# Side-chain swaps in a minibinder for an ASCH domain-containing protein

The target was an ASCH domain-containing protein from Bacteroidota.

Target sequence: MKALSIKQPWASLIANGIKDIENRTWKTNFRGRIYIHASSKPASWNDLNSQQRKLVGISDCRQWDLYSAIIGEVDVIDCVINHESIWAEKISESDFQLSVILNVKPKPIYNWVLANAVFYDKPIFNVKGKLSFWEFEK

Starting binder: QIDYFAIFIKRLKAEYDKAKGMSMRALKKAADEVKQQLLNEGMTNAEWAEVEALLKKRLKEARQ

Computed backbone of the complex, before any changes:
Amino acid sequence: MKALSIKQPWASLIANGIKDIENRTWKTNFRGRIYIHASSKPASWNDLNSQQRKLVGISDCRQWDLYSAIIGEVDVIDCVINHESIWAEKISESDFQLSVILNVKPKPIYNWVLANAVFYDKPIFNVKGKLSFWEFEK
Amino acid sequence: QIDYFAIFIKRLKAEYDKAKGMSMRALKKAADEVKQQLLNEGMTNAEWAEVEALLKKRLKEARQ
């Protein structure tokens, strides 16, 4: 089954069903179930905005220390631009204006819509991640 | 008499052309960095507001 490597805390937020979007600079036509792989290096907690911090602060998500591990599964159900979710990285009107004025076509920010997340009781540790979708067999 | 609009466009386009396959995320970051460079070099916030107004005007003209 396909796996996707995601930095903490995003991986655990997805596996707990709190984060419903994965932001990527590449479009996918894939729809289906994937393993959530927590990569070896974390992202920064400073990357959360105030609205996201409030949501995380009231959540029961506590398993932030999982790295190089398959921690759960989630469905990829859509791939869109400018989704309404607080987790969606959006492209503003001014950003589109810049691309028009420069006469360039930069890669959009795609919001992969996620659903039906499962956090494993027993993560599969010592798993090295790969770029993009990659195949993992338990 | 410094044409900050022309400098902003020139520098941003140079960054775009240097980066093969730049994303919209990277373009946003590069635009913010060029703005900050110009502010550090003496551009005022009022002069930046003029740059923003020209950007909006050029988009309206392209849509007409």

All structures and binding outcomes here were predicted by computer, and none was measured.

## Binder helix 3 and the target helix

The first mutant, L55I, changed a leucine in binder helix 3 that rested against target Leu98 and Ile101. Computed binding went down, so the starting design remained the parent sequence, the best so far and the basis for the next mutant. Ile55 only grazed the target helix, and binder Arg58 lost its contact with target Ile101. Isoleucine branches closer to the backbone, which may have fitted less well in this setting.

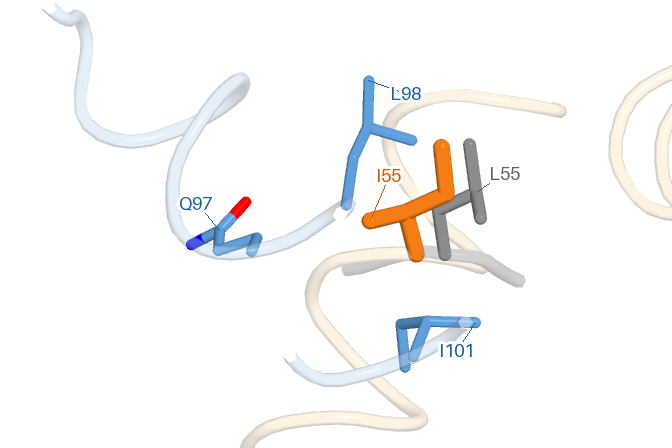
L55I beside target Gln97, Leu98 and Ile101, with the old side chain gray, the new one orange and target residues blue. Only one of the repeated predictions is pictured each time, with dashes for its possible hydrogen bonds; the text follows the consensus of the predictions, so the two can differ.

K56P replaced the neighboring lysine, which just brushed target Gln97. The swap was predicted to be beneficial and entered the parent sequence. Pro56 touched Gln97 just as lightly, but binder Met24 reached target Pro108, and binder Arg25 and Lys28 gained hydrogen bonds to the target backbone at Asn23 and Lys90. Binder helix 1 gave up some packing. Proline usually disturbs a helix, and here it may have usefully shifted how the binder sat.

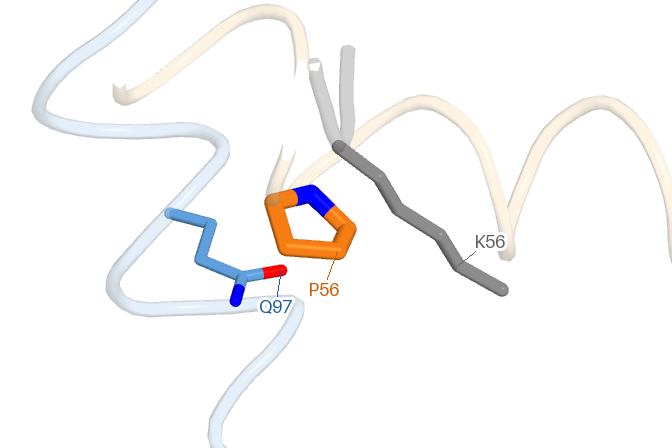
K56P beside target Gln97.

L55R put a long, charged side chain in place of Leu55, which now contacted target Ser94, Gln97, Leu98 and Ile101. Computed binding hardly moved, and leucine stayed. Arg55 hydrogen-bonded to the side chain and backbone of target Ser94, while contacts elsewhere were both gained and lost. The polar bonds may have offset the missing leucine packing.

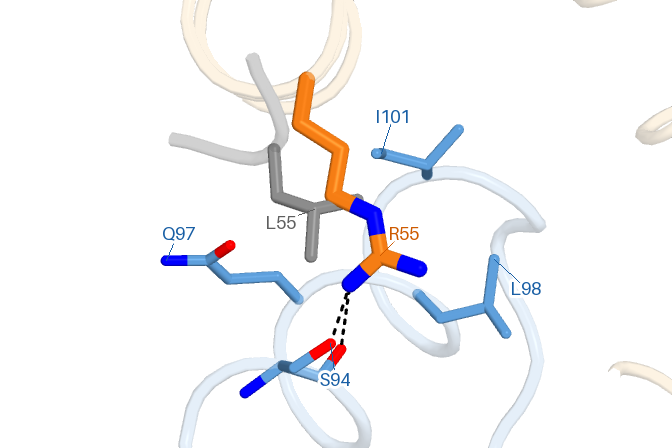
L55R with target Ser94, Gln97, Leu98 and Ile101.

L55S offered the same target patch a small, polar residue. This mutant was expected to be a weaker binder and was dropped. Ser55 made no lasting contact, although binder Leu59 and Ala62 now met target Ile101. Serine was probably too short to span the gap.

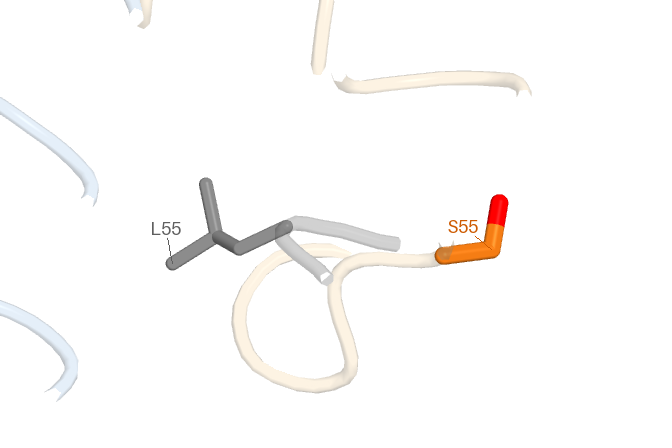
L55S, with the old binder laid onto the new pose and no target residue near enough to draw.

## Binder helix 2 and the loop before it

R25K altered a helix 2 arginine that formed a salt bridge with target Glu89, hydrogen-bonded to the backbone of target Asn23 and lay against target Ile109. Computed binding fell sharply, and the swap was rejected. The binder could not be placed reliably, leaving no new contacts to inspect. Since lysine is also positive, charge alone seemed insufficient here.

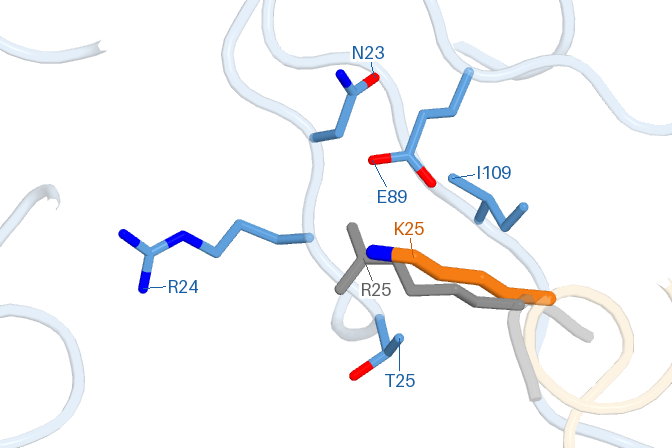
R25K laid onto the parent's pose, near target Asn23, Glu89 and Ile109.

R25V exchanged the same arginine for a short, branched hydrophobic residue. It was predicted to be strongly deleterious, so Arg25 stayed. Again no dependable binding position emerged. Valine cannot make arginine's polar bonds and probably lacked the reach to replace them with packing.

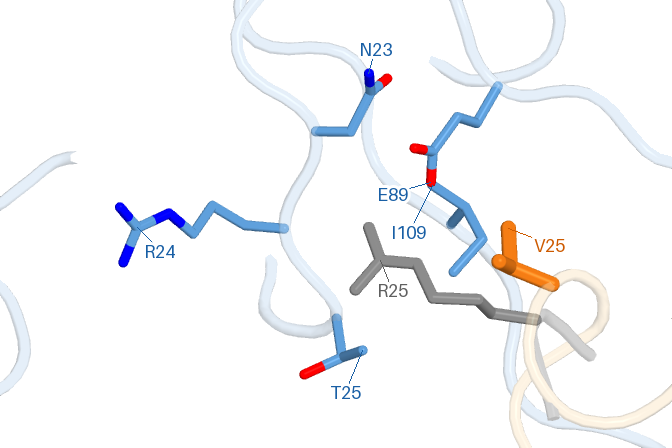
R25V near target Asn23, Glu89 and Ile109.

The next mutant combined M24K with L55T. Binder Met24 had nestled among target Ile91, Asp95, Phe96, Pro106 and Pro108, with a backbone hydrogen bond to target Lys107, while Leu55 lay on the target helix. The pair was expected to give a much weaker binder and was discarded. Its placement was uncertain. A charge in methionine's largely hydrophobic pocket could have been costly, as could a shorter residue at 55, but the effects were not separated.

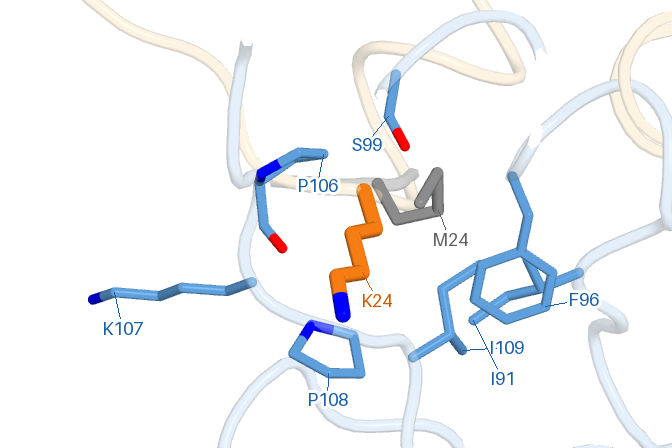
M24K laid onto the parent's pose, among target Ile91, Phe96, Pro106 and Pro108.

L27I and A31G came together in helix 2, where Leu27 touched target Ser99 and Ala31 skimmed target Leu98. Computed binding dropped steeply, and neither swap was kept. Ile27 contacted target Ser99 and Pro106, Gly31 made no consistent contact, and binder Ser23 and Met24 lost target Thr25 and Pro108, respectively. Both new residues favor helices less than those they replaced, so either might have unsettled this segment.

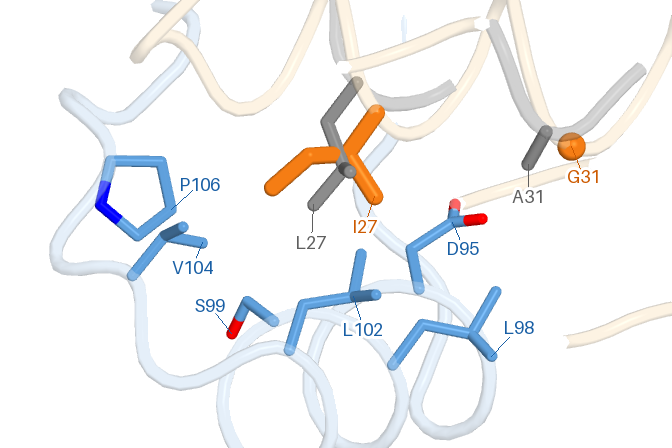
L27I and A31G with target Leu98, Ser99 and Pro106.

M24R was paired with R58E, changing the pocket methionine and a helix 3 arginine that lightly touched target Ile101. The combination was predicted to be highly deleterious, leaving the parent sequence unchanged. No trustworthy complex was obtained. As with M24K, burying a charge was a plausible cause, although the charge reversal at 58 may also have mattered.

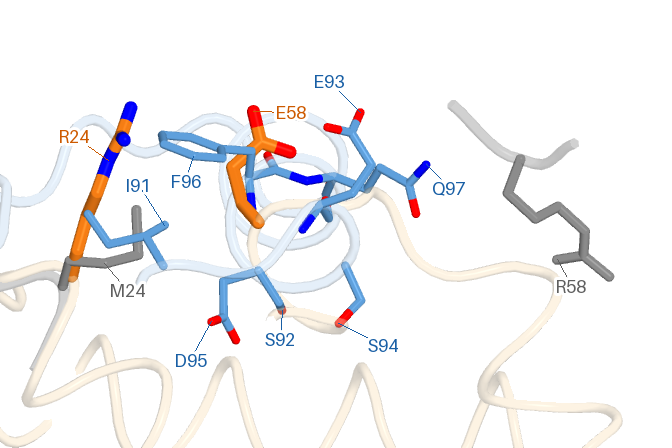
M24R and R58E laid onto the parent's pose, with target Ile91, Asp95, Phe96 and Gln97.

S23Y enlarged a binder loop serine that sat against target Thr25. A far weaker binder was expected, and serine was retained. The modelled binder found no well-defined position, so contacts could not explain the result. The ring may have been too bulky for the entrance to helix 2, where serine can also stabilize the first turn.

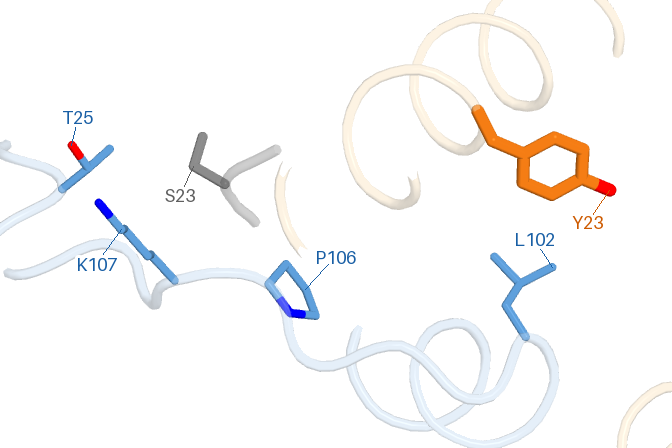
S23Y laid onto the parent's pose, near target Thr25, Pro106 and Lys107.

R25F put an aromatic ring in place of the arginine that bonded to target Asn23 and Glu89. The swap was predicted to be neutral and was not adopted. Phe25 lay against target Asn23, Arg24, Thr25, Glu89 and Ile109, while binder Lys28 took over the salt bridge to Glu89. Alongside the lysine and valine results, this suggested that the site favored a large side chain with a flat end, which arginine and phenylalanine share.

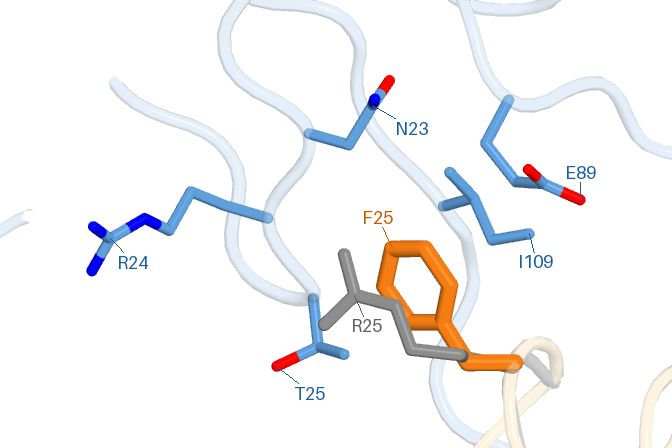
R25F with target Asn23, Arg24, Thr25, Glu89 and Ile109.

## The surface around target Gln97 and Val100

L55Y brought a ring to the binder position facing target Ser94, Gln97, Leu98 and Ile101. Computed binding stayed about level, and the parent sequence kept leucine. Tyr55 held those contacts except Leu98, and binder Ile9 gained one with target Leu102. Like arginine, tyrosine seemed long enough to substitute here.

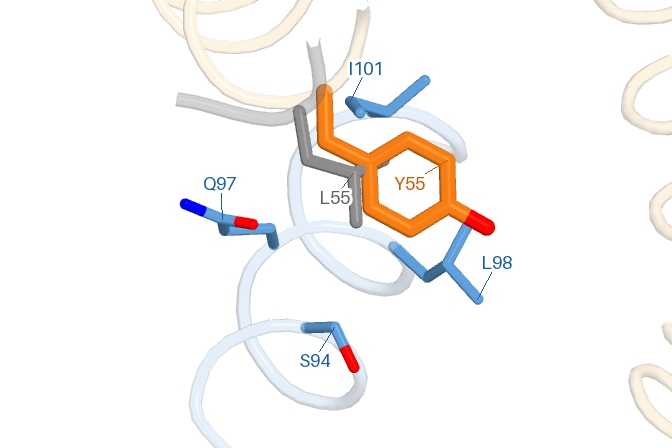
L55Y with target Ser94, Gln97, Leu98 and Ile101.

L59A trimmed a helix 3 leucine that leaned on target Val100. Computed binding went up, and the swap was carried forward with K56P. Despite its size, Ala59 touched target Gln97, Val100 and Ile101. Binder Phe5 and Ile9 also reached target Ile101, and binder Ala62 met target Val100. Removing bulk probably let the helices settle closer together.

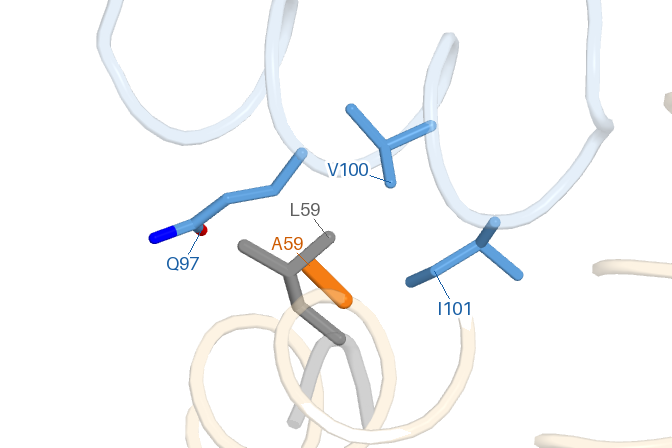
L59A with target Gln97, Val100 and Ile101.

L55I was then tried in this new parent sequence, where Leu55 contacted target Ser94, Gln97 and Leu98. This time it was predicted to be neutral, and it was not kept. Ile55 rested on Gln97 and Leu98. Gains in and just before binder helix 2 may have balanced losses at target Val100 and Ile101. The cost of this swap apparently depended on the surrounding sequence.

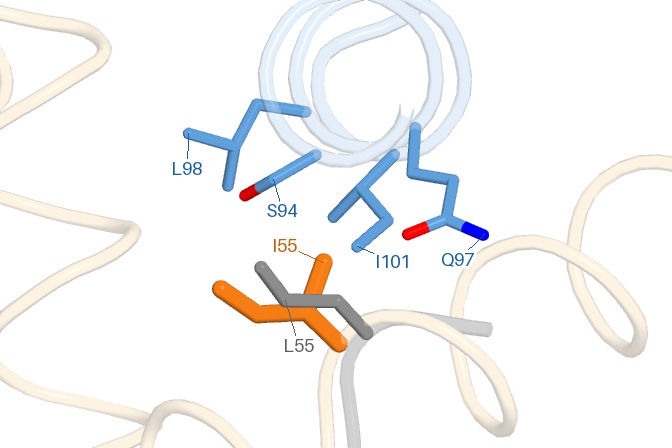
L55I with target Ser94, Gln97, Leu98 and Ile101.

P56I replaced the binder proline, which by now sat against target Gln97. The mutant was expected to be a much weaker binder, so proline remained. Ile56 had no stable contact, binder Leu55 lost target Ser94 and Gln97, and binder Phe5 lost target Ile101, though some contacts formed elsewhere. This supported the idea that proline helped by shaping helix 3.

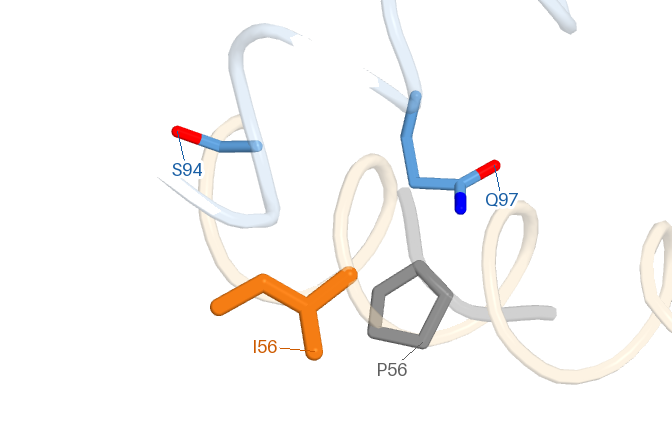
P56I with target Ser94 and Gln97.

K20G and R63Q changed a binder loop lysine with no regular target partner and a helix 3 arginine that touched target Val100. Together they were predicted to be beneficial, and both joined the parent sequence. Gly20 stayed clear of the target and Gln63 kept the Val100 contact. Binder Met22 gained a backbone hydrogen bond to target Lys107, and binder Leu27 reached target Leu98. Glycine may have relaxed the loop, but neither swap could be credited alone.

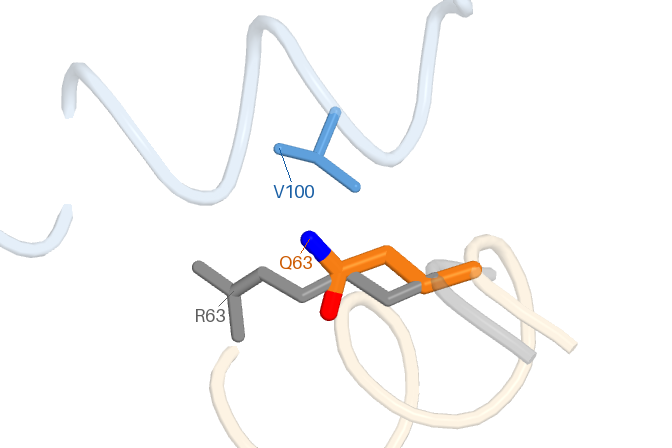
R63Q beside target Val100.

A59S added a hydroxyl to the alanine tucked against target Gln97, Val100 and Ile101. Computed binding went down heavily, and alanine stayed. The complex was too uncertain for contacts to be read. A polar group may have been poorly tolerated in this tight, mostly hydrophobic spot, so small size alone seemed insufficient.

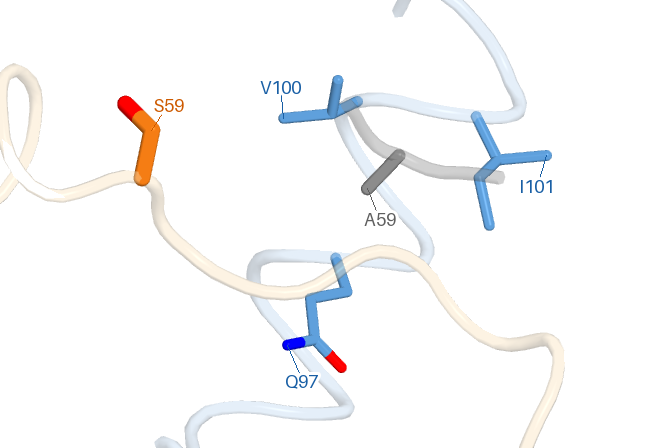
A59S laid onto the parent's pose, with target Gln97, Val100 and Ile101.

## Binder helix 2 and target Asp95

K28A shortened a lysine that formed a salt bridge with target Asp95, hydrogen-bonded to the backbone of target Lys90 and lay along target Ile109. The swap was predicted to be deleterious and was set aside. Ala28 only brushed Asp95, and binder Leu27 lost target Leu98. Losing lysine's reach and charged tip probably accounted for the decline.

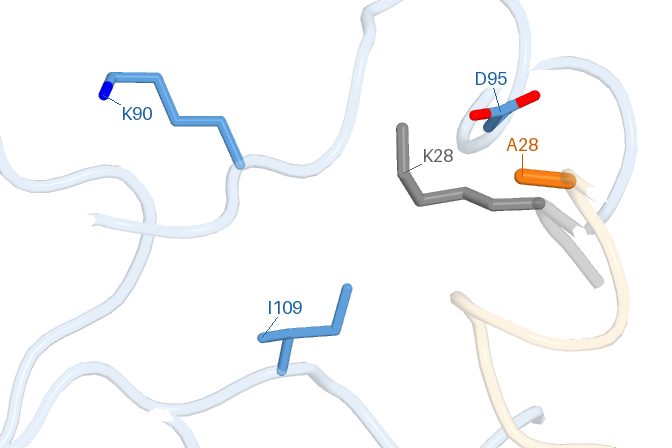
K28A with target Lys90, Asp95 and Ile109.

## The whole interface

The best design carried K20G, K56P, L59A and R63Q, and was expected to be a far stronger binder than the starting one.

Final binder: QIDYFAIFIKRLKAEYDKAGGMSMRALKKAADEVKQQLLNEGMTNAEWAEVEALLPKRAKEAQQ

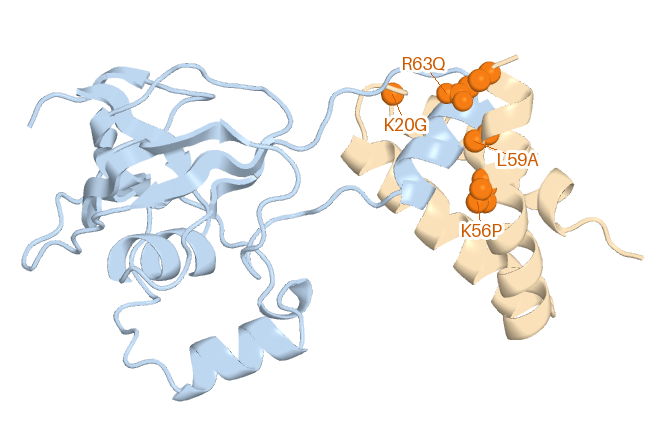
The final complex, with the target pale blue, the binder pale orange and side chains that differ from the start as orange spheres.

The predictions favored a binder that covered the target helix from Leu98 to Leu102 with hydrophobic side chains, including Phe5, Phe8, Ile9, Leu12 and Leu27. In binder helix 3, they favored proline at 56 and a small, nonpolar alanine at 59, over leucine and especially serine. Position 55 appeared to need reach: leucine, arginine and tyrosine served, serine did not, and isoleucine depended on context. Gly20 and Gln63 were favored as a pair.

Facing the target's loops and strand, the predictions favored Met24 in its hydrophobic pocket, backbone hydrogen bonds from binder residues 22 and 24 to target Lys107, and Lys28 paired with target Asp95. Position 25 suited a large, flat-ended residue such as arginine or phenylalanine. The predictions argued against lysine or valine there, and against tyrosine at 23. A positive charge at 24 and helix-weakening swaps at 27 and 31 also looked worth avoiding, though that evidence came only from double mutants.